# Designing a minibinder against a Frigoribacterium DUF2218 protein

The target is a DUF2218 domain-containing protein from Frigoribacterium.

Target sequence: MIAMSALVRPTAGIRPVRQLEQSLRRDYESVPVTPHRFLVRFADGPVLITDELGSLRVDVVVSDERAARHFEDSFRTEIAVRLEEGSLDVSWSRPATVPQPLR

Starting binder sequence: MKKKVEVDGEIYYLQQYTEESLYVADEEGDTLYIVKFSPEGEPRVFFDFKKKKSSEDDMPSDLREEVKKQHKEFLEKKKKQ

Modelled complex:
């Protein structure tokens, strides 16, 4: 199992970040975890979205490296179909710890 | 605020996140289920970590009743705040 994290930051204003958050809540089944965190059900499993004031943190657990690449590609596609190119910057990492409730 | 419950000799921890969500953990603290509640208060398994799929029928019935009880208690405490 591989933990993956993305930090989604705006390149100018925060409206694209809010738009992404709102569209994910609209287009996928979701459940709130805290006022600033919610889970979204993707085909590959739950994705944890955390609102970090002006940015979004995305956490997921995938089965292997192939699934990791698939999720990265899928998430980039979600951004590309919803938002203007270049309005968001996405940085991926492999965190040492898995946040609740994903572990 | 975790609530410990015992169902058929198995220990579970329940933590209500919001009016709509609750997680169920095993004795070691690892998540077993994420539960979503309908507006009517009916629990549904949003995600089953052991099966990696959602299913409304996967949790034991006695555990499901403890989950409904916790949800009701959560809503009642919220009304008094």
């Amino acid at each position: 199992m591989i933990a993956m994290s993305a930090l989604v930051r705006p390149t100018a204003g925060i409206r694209p970040v809010r738009q992404l958050e709102q569209s994910l809540r609209r287009d996928y089944e979701s459940v709130p975890v805290t006022p600033h965190r919610f889970l979204v059900r993707f085909a590959d499993g739950p994705v944890l979205i955390t609102d970090e004031l002006g940015s979004l943190r995305v956490d997921v657990v995938v089965s292997d490296e192939r699934a990791a690449r698939h999720f990265e590609d899928s998430f980039r596609t979600e951004i590309a179909v919803r938002l203007e190119e270049g309005s968001l910057d996405v940085s991926w990492s492999r965190p040492a710890t898995v946040p609740q409730p994903l572990r | 605020m975790k609530k410990k419950v015992e169902v058929d000799g198995e220990i579970y921890y329940l933590q209500q996140y919001t009016e709509e969500s609750l997680y169920v953990a095993d004795e070691e603290g690892d998540t077993l289920y994420i539960v979503k509640f309908s507006p009517e208060g009916e629990p549904r398994v949003f995600f089953d970590f052991k099966k990696k799929k959602s299913s409304e029928d996967d949790m034991p019935s006695d555990l499901r009743e403890e989950v409904k009880k916790q949800h009701k208690e959560f809503l009642e405490k919220k009304k008094k705040q």

All structures and binding outcomes described here are computed by a model rather than measured.

## The loops and the fifth strand

With D30→S in the binder, the predicted interaction is undisturbed. Aspartate at this loop position only grazes target R103, and serine does the same, so the charge seems to contribute little here. The starting design remains the current lead, the best design so far and the basis of each new variant.

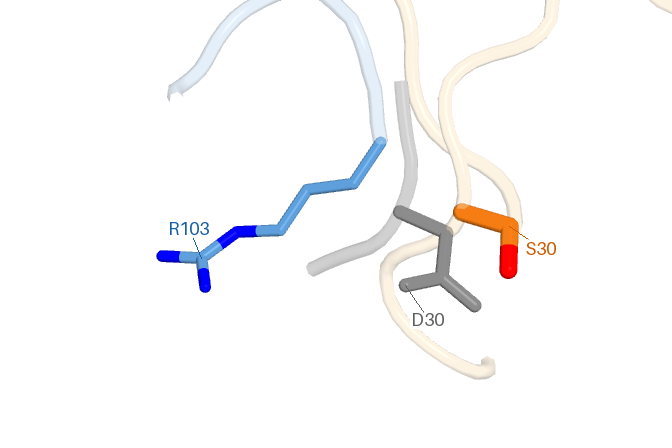
D30→S beside target R103, with the old side chain in gray, the new one in orange and target residues in blue. Throughout, dashed lines are the polar contacts of just the one model drawn; some don't hold up in repeat predictions, and the text doesn't count them.

Once T31→I + F46→D is in place, the binder is predicted to hold the target far more loosely. In the current lead, loop residue T31 hydrogen-bonds to target Q100 and the backbone of P101, while F46, on the binder's fifth strand, lies against target E29, S30, V31, L39 and R41. The variant cannot be placed reliably on the target. Losing the hydroxyl or replacing the ring with a charge could each be responsible, and neither substitution is kept.

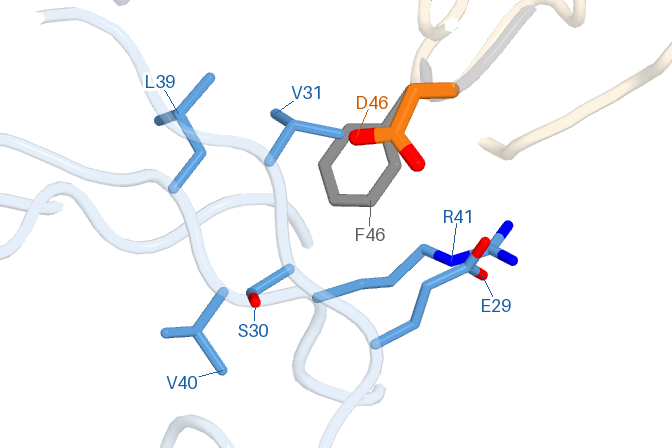
F46→D laid onto the earlier design's pose, with target E29, S30, V31, L39, V40 and R41.

By the model's reckoning, the F46→S variant is a weaker binder than the current lead. No dependable bound structure emerges, but serine is probably too small and polar to cover target V31 and L39 as the ring does. F46 stays.

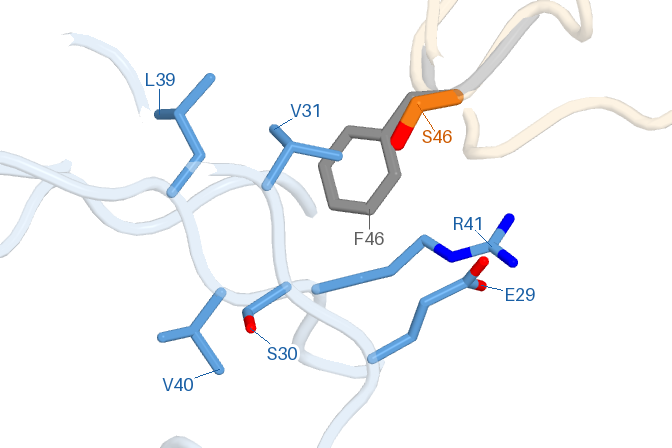
F46→S laid onto the earlier design's pose, with target E29, S30, V31, L39, V40 and R41.

The K52→Q variant, built from the current lead, is computed to be neither stronger nor weaker. Either side chain merely brushes target M1 from a binder loop, which suggests a peripheral position. The substitution is not carried forward.

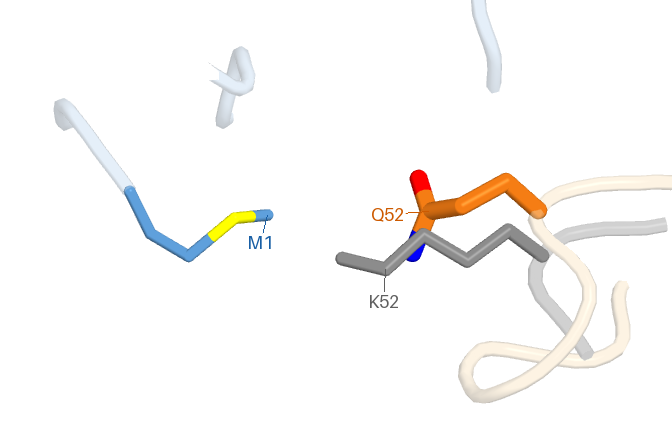
K52→Q near target M1.

## The fourth and fifth strands

F47→L leaves the modelled interaction about as strong as before. On the fifth strand, phenylalanine rests against target G45 and P46, whereas leucine reaches only P46. Elsewhere, binder Y23 gains packing and a hydrogen bond with target Q100, binder F49 meets target P46, and binder F46 leaves target L39. These shifts may offset one another, and the current lead is unchanged.

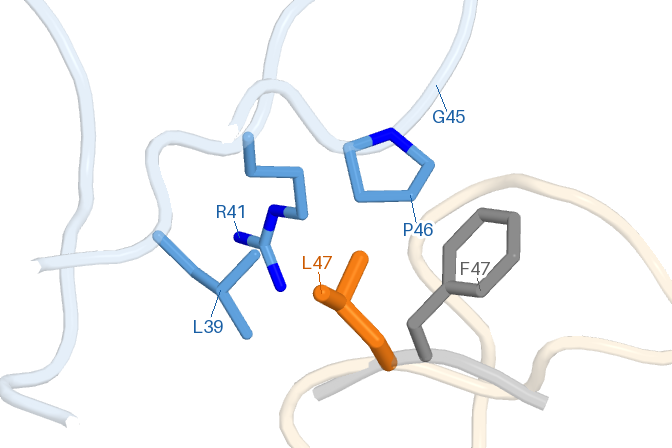
F47→L with target L39, R41, G45 and P46.

Once K36→L is introduced, the binder is expected to bind more loosely. From the fourth strand, K36 forms a salt bridge with target E29, hydrogen-bonds to the backbone of S30 and lies against V31. The variant's placement is uncertain, but leucine can make neither polar contact, which plausibly explains the loss. K36 is retained.

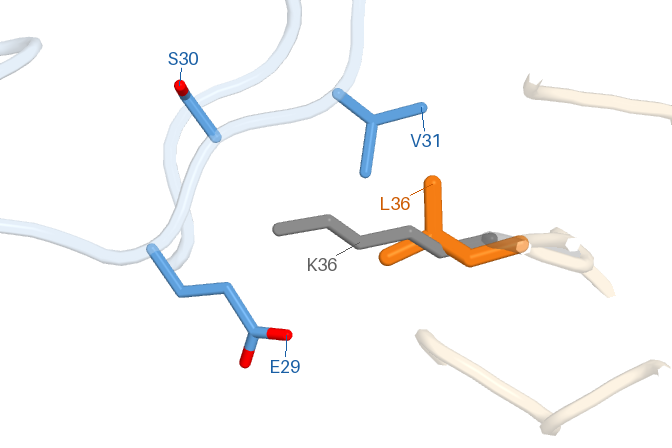
K36→L with target E29, S30 and V31.

The model rates the F46→N variant a far weaker binder than the current lead and finds no reliable position for it on the target. As with serine, a short polar side chain seems a poor partner for target V31 and L39. The contacts do not explain why asparagine fares worse than serine, and the variant is dropped.

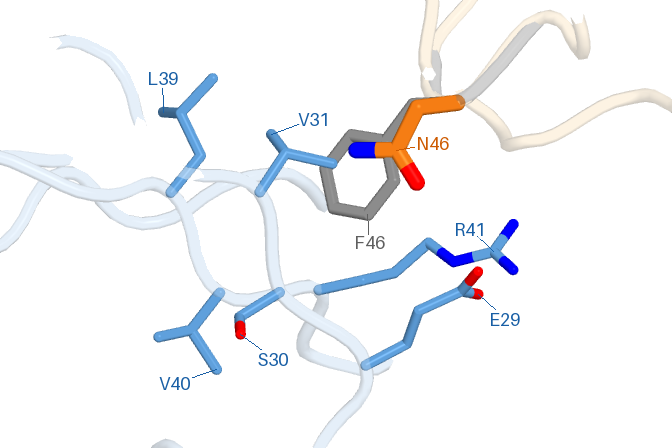
F46→N laid onto the earlier design's pose, with target E29, S30, V31, L39, V40 and R41.

The K36→L + F49→Y variant is built from the current lead and is predicted to be the weaker binder. Loop residue F49 ordinarily touches target L102, but the variant's own contacts cannot be assigned. Because K36→L is unfavorable alone, this result says little about the tyrosine. Both substitutions are set aside.

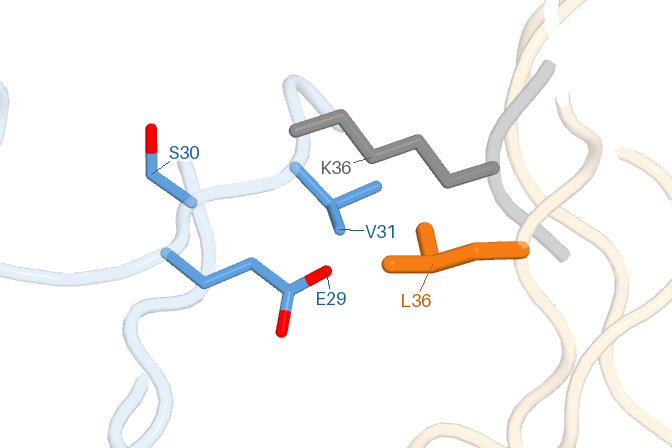
K36→L in the paired variant, with target E29, S30 and V31.

Due to I34→V + F46→H, the predicted interaction is severely undermined. I34, on the fourth strand, sits against target L39 and P101. Valine shortens that side chain, while histidine puts a smaller, more polar ring at position 46. Both could weaken the hydrophobic cover of target L39, but there is no trustworthy complex to inspect and their effects cannot be separated. Neither is kept.

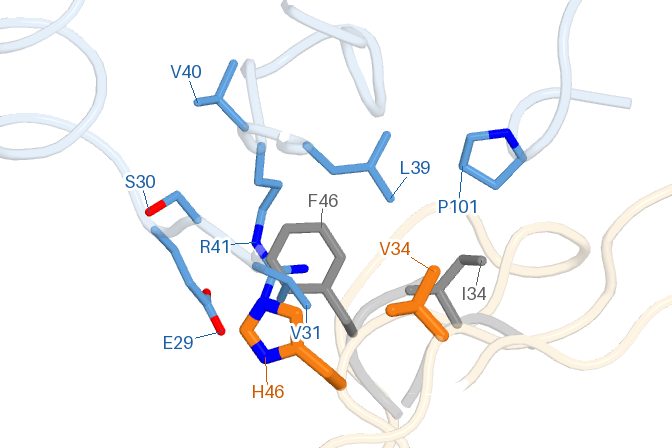
I34→V + F46→H with target E29, S30, V31, L39, V40, R41 and P101.

## Position 17 and the side chains facing target E29

Once Y17→I is made, the binder is modelled to hold the target more loosely. In the current lead, this loop tyrosine leans on target V33 and P101; with isoleucine, the binding arrangement is unresolved. A branched, nonpolar side chain may fit this loop poorly, and the variant is discarded.

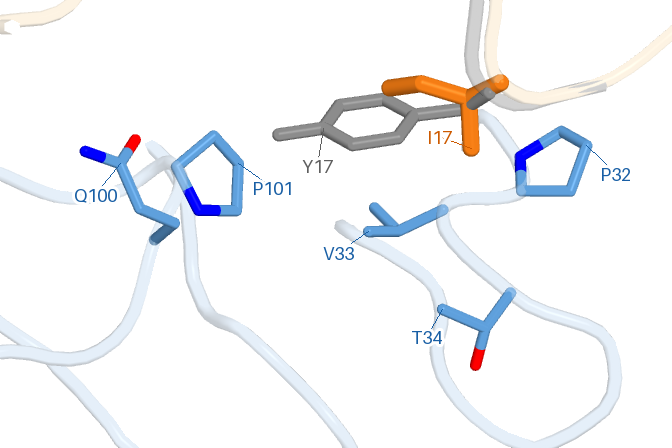
Y17→I with target P32, V33, T34, Q100 and P101.

By the model's reckoning, the K36→R variant is as good a binder as the current lead. Arginine preserves the salt bridge to target E29, the hydrogen bond to the S30 backbone and the contact with V31, while binder Y23 settles against target Q100. Set beside leucine, this suggests that position 36 needs a long, positively charged hydrogen-bond donor. With no clear gain, lysine stays.

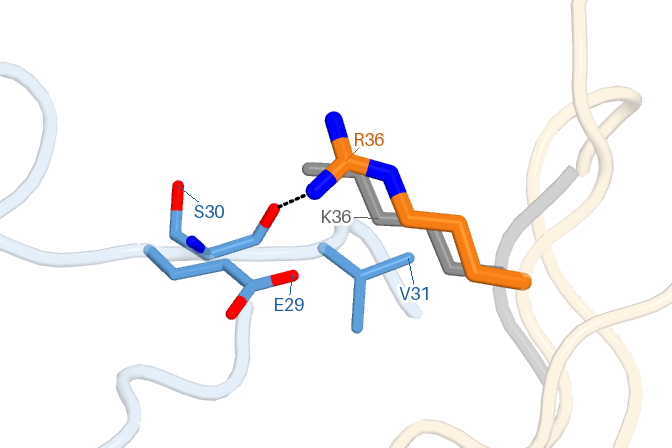
K36→R with target E29, S30 and V31.

Built from the current lead, the R44→E + F46→L variant is predicted to be neither stronger nor weaker. Position 44, on the fifth strand, trades a salt bridge with target E29 for a like charge beside it. Leucine still covers target E29, S30 and V31, but misses L39 and R41.

Other contacts may compensate: binder S21 meets target V31, binder F47 reaches target L39, and binder Y23 hydrogen-bonds to target Q100. Meanwhile, binder T18 and F47 lose target V33 and G45, respectively. The salt bridge from position 44 appears dispensable in this combination, but the pair is not carried forward.

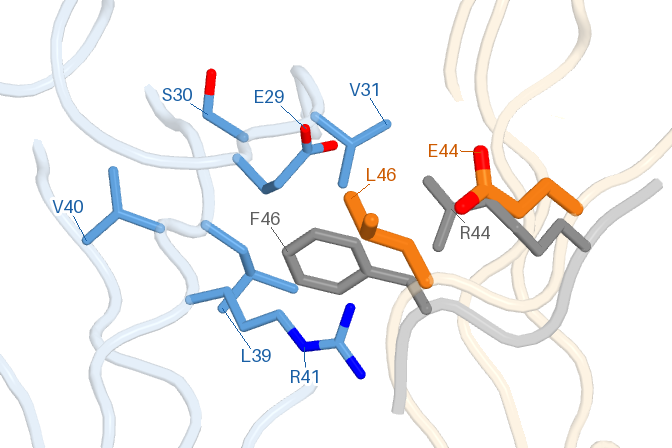
R44→E + F46→L with target E29, S30, V31, L39, V40 and R41.

## The fifth strand around position 47

Due to F47→K + K52→I, the computed interaction is greatly weakened, and no convincing bound arrangement remains. Position 52 has little contact with the target, so suspicion falls on the charged lysine replacing the ring against target G45 and P46. Neither substitution is tested alone, however, and both are dropped.

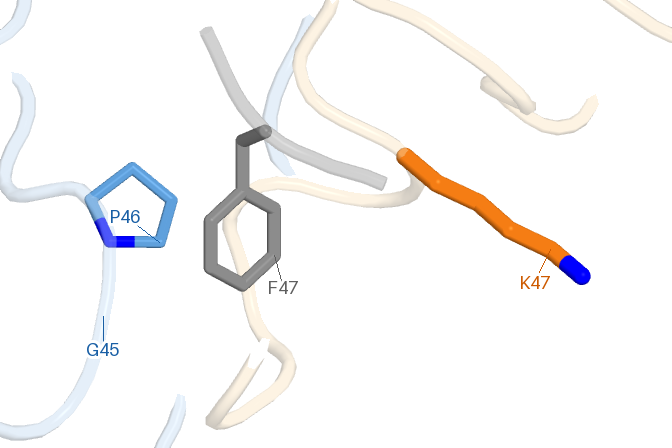
F47→K laid onto the earlier design's pose, with target G45 and P46.

Once F46→M + F47→I is in place, the binder is expected to bind more loosely, and its contacts are uncertain. Both side chains remain hydrophobic, but the rings facing target V31, L39 and P46 are gone. Shape therefore seems to matter along with hydrophobicity, at one position or both. The current lead stands.

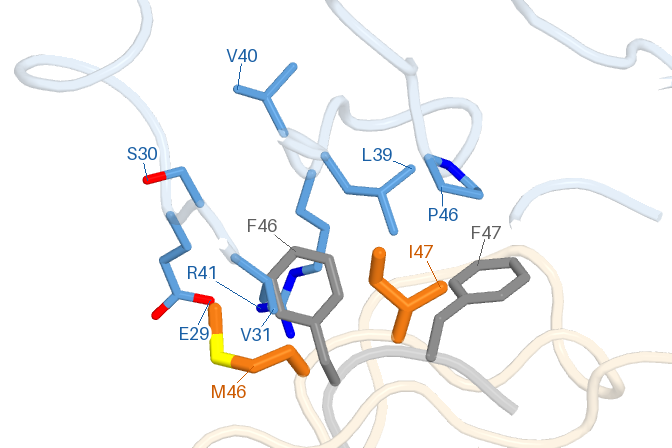
F46→M + F47→I with target E29, S30, V31, L39, V40, R41 and P46.

The model judges the F37→I + F47→W variant a stronger binder than the current lead. Position 37, on the fourth strand, has no persistent target contact before or after. Tryptophan at 47 keeps target G45 and P46 and extends to R41 and D44. Binder F49 also gains target P46, and binder T31 moves its hydrogen bond from the backbone of target P101 to that of Q100. The broader ring is a plausible cause, although an indirect effect of I37 cannot be excluded. This variant becomes the current lead.

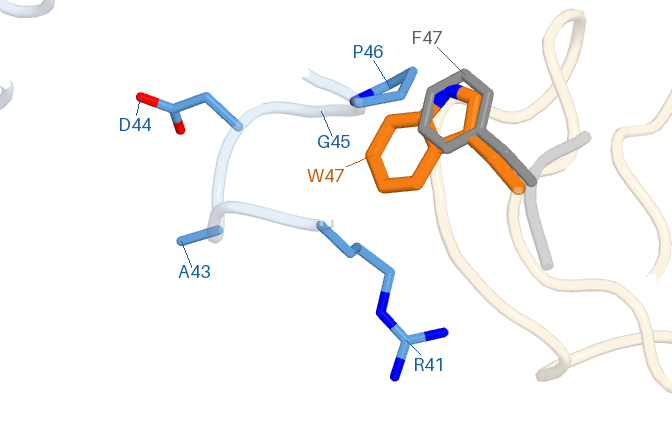
F47→W with target R41, A43, D44, G45 and P46.

The V45→Y variant is built from this new lead and is predicted to be the stronger binder. Valine on the fifth strand only skims target R41, and tyrosine makes no lasting target contact. Binder T31 gains a hydrogen bond to target Q100, while the backbone of binder F46 loses one to target R41. The contacts do not explain the gain, which may be indirect. Y45 joins the current lead.

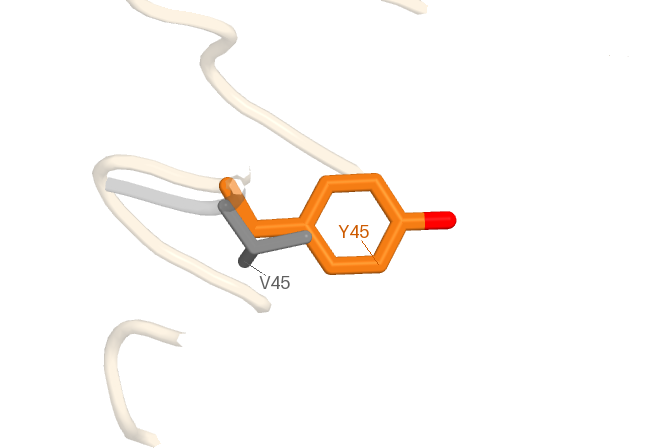
V45→Y, with no target residue close enough to be drawn.

## The loops at positions 49 and 17

Due to F49→Y, the predicted interaction is undermined. Phenylalanine lies against target P46 and L102; tyrosine keeps L102 and hydrogen-bonds to the backbone of target P101, but gives up P46. The new bond may not repay the lost packing and the cost of drawing a hydroxyl out of water. F49 is retained.

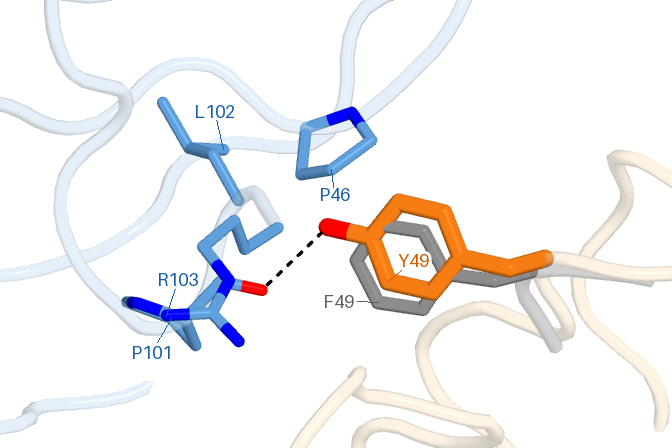
F49→Y with target P46, P101, L102 and R103.

Once Y17→D is introduced, the binder is predicted to bind far more tightly. In the current lead, Y17 now rests on target T34 rather than V33 and P101, and aspartate touches that same residue, so this contact does not explain the large gain. A short, charged side chain may suit the loop's shape or solvation better than tyrosine or isoleucine, although isoleucine is tested only in the starting design. D17 is kept.

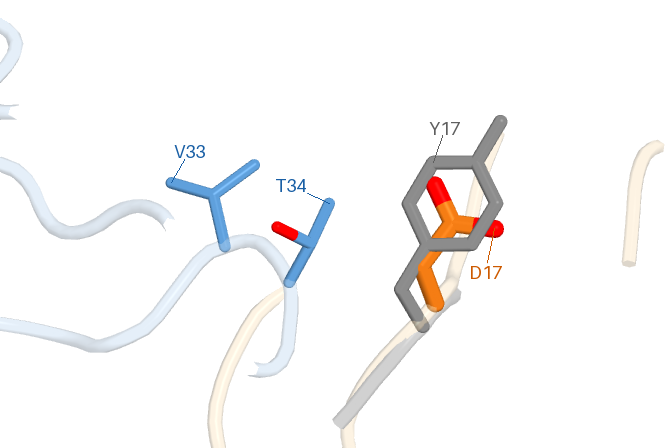
Y17→D with target V33 and T34.

## The whole interface

The best design overall carries Y17→D + F37→I + V45→Y + F47→W. It is predicted to bind far more strongly than the starting design, and its interface is modelled with confidence.

Final binder sequence: MKKKVEVDGEIYYLQQDTEESLYVADEEGDTLYIVKISPEGEPRYFWDFKKKKSSEDDMPSDLREEVKKQHKEFLEKKKKQ

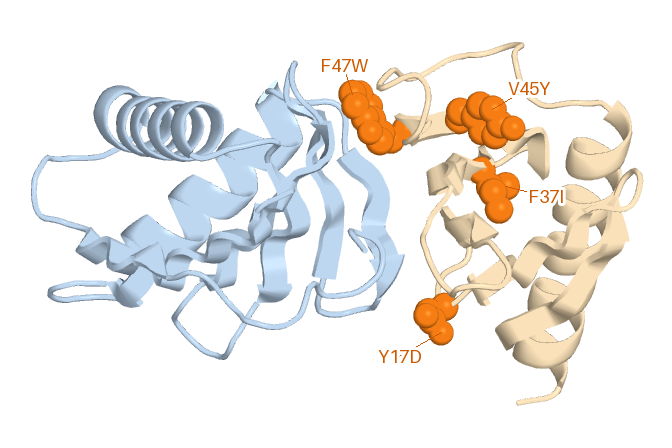
The final complex, with the target in pale blue, the binder in pale orange and the side chains that differ from the start as orange spheres.

## What this target wants from a binder

The predictions favor a hydrophobic center on the binder's fourth and fifth strands. Binder F46 covers the target surface around V31 and L39, binder W47 spans target R41, D44, G45 and P46, and binder I34 meets target L39, P46 and P101. Aromatic rings suit positions 46 and 47, although tryptophan's benefit is seen only together with I37. Leucine is tolerated at 47, and at 46 alongside R44→E. Beside this center, the predictions favor lysine or arginine at 36 to engage target E29 and the S30 backbone, and phenylalanine over tyrosine at 49.

At the edges, they favor aspartate at 17 and tyrosine at 45, for reasons the contacts leave open. Binder T18 and S21 hydrogen-bond to the backbone of target P32, while the binder loop from E28 to T31 holds target Q100, P101 and R103, though the needs of these positions are largely untested.

The changes to avoid, on these predictions, are small polar side chains at 46, leucine in place of the positive charge at 36, and isoleucine at 17. Paired substitutions also caution against aspartate or histidine at 46, lysine at 47, and removing both central rings at once.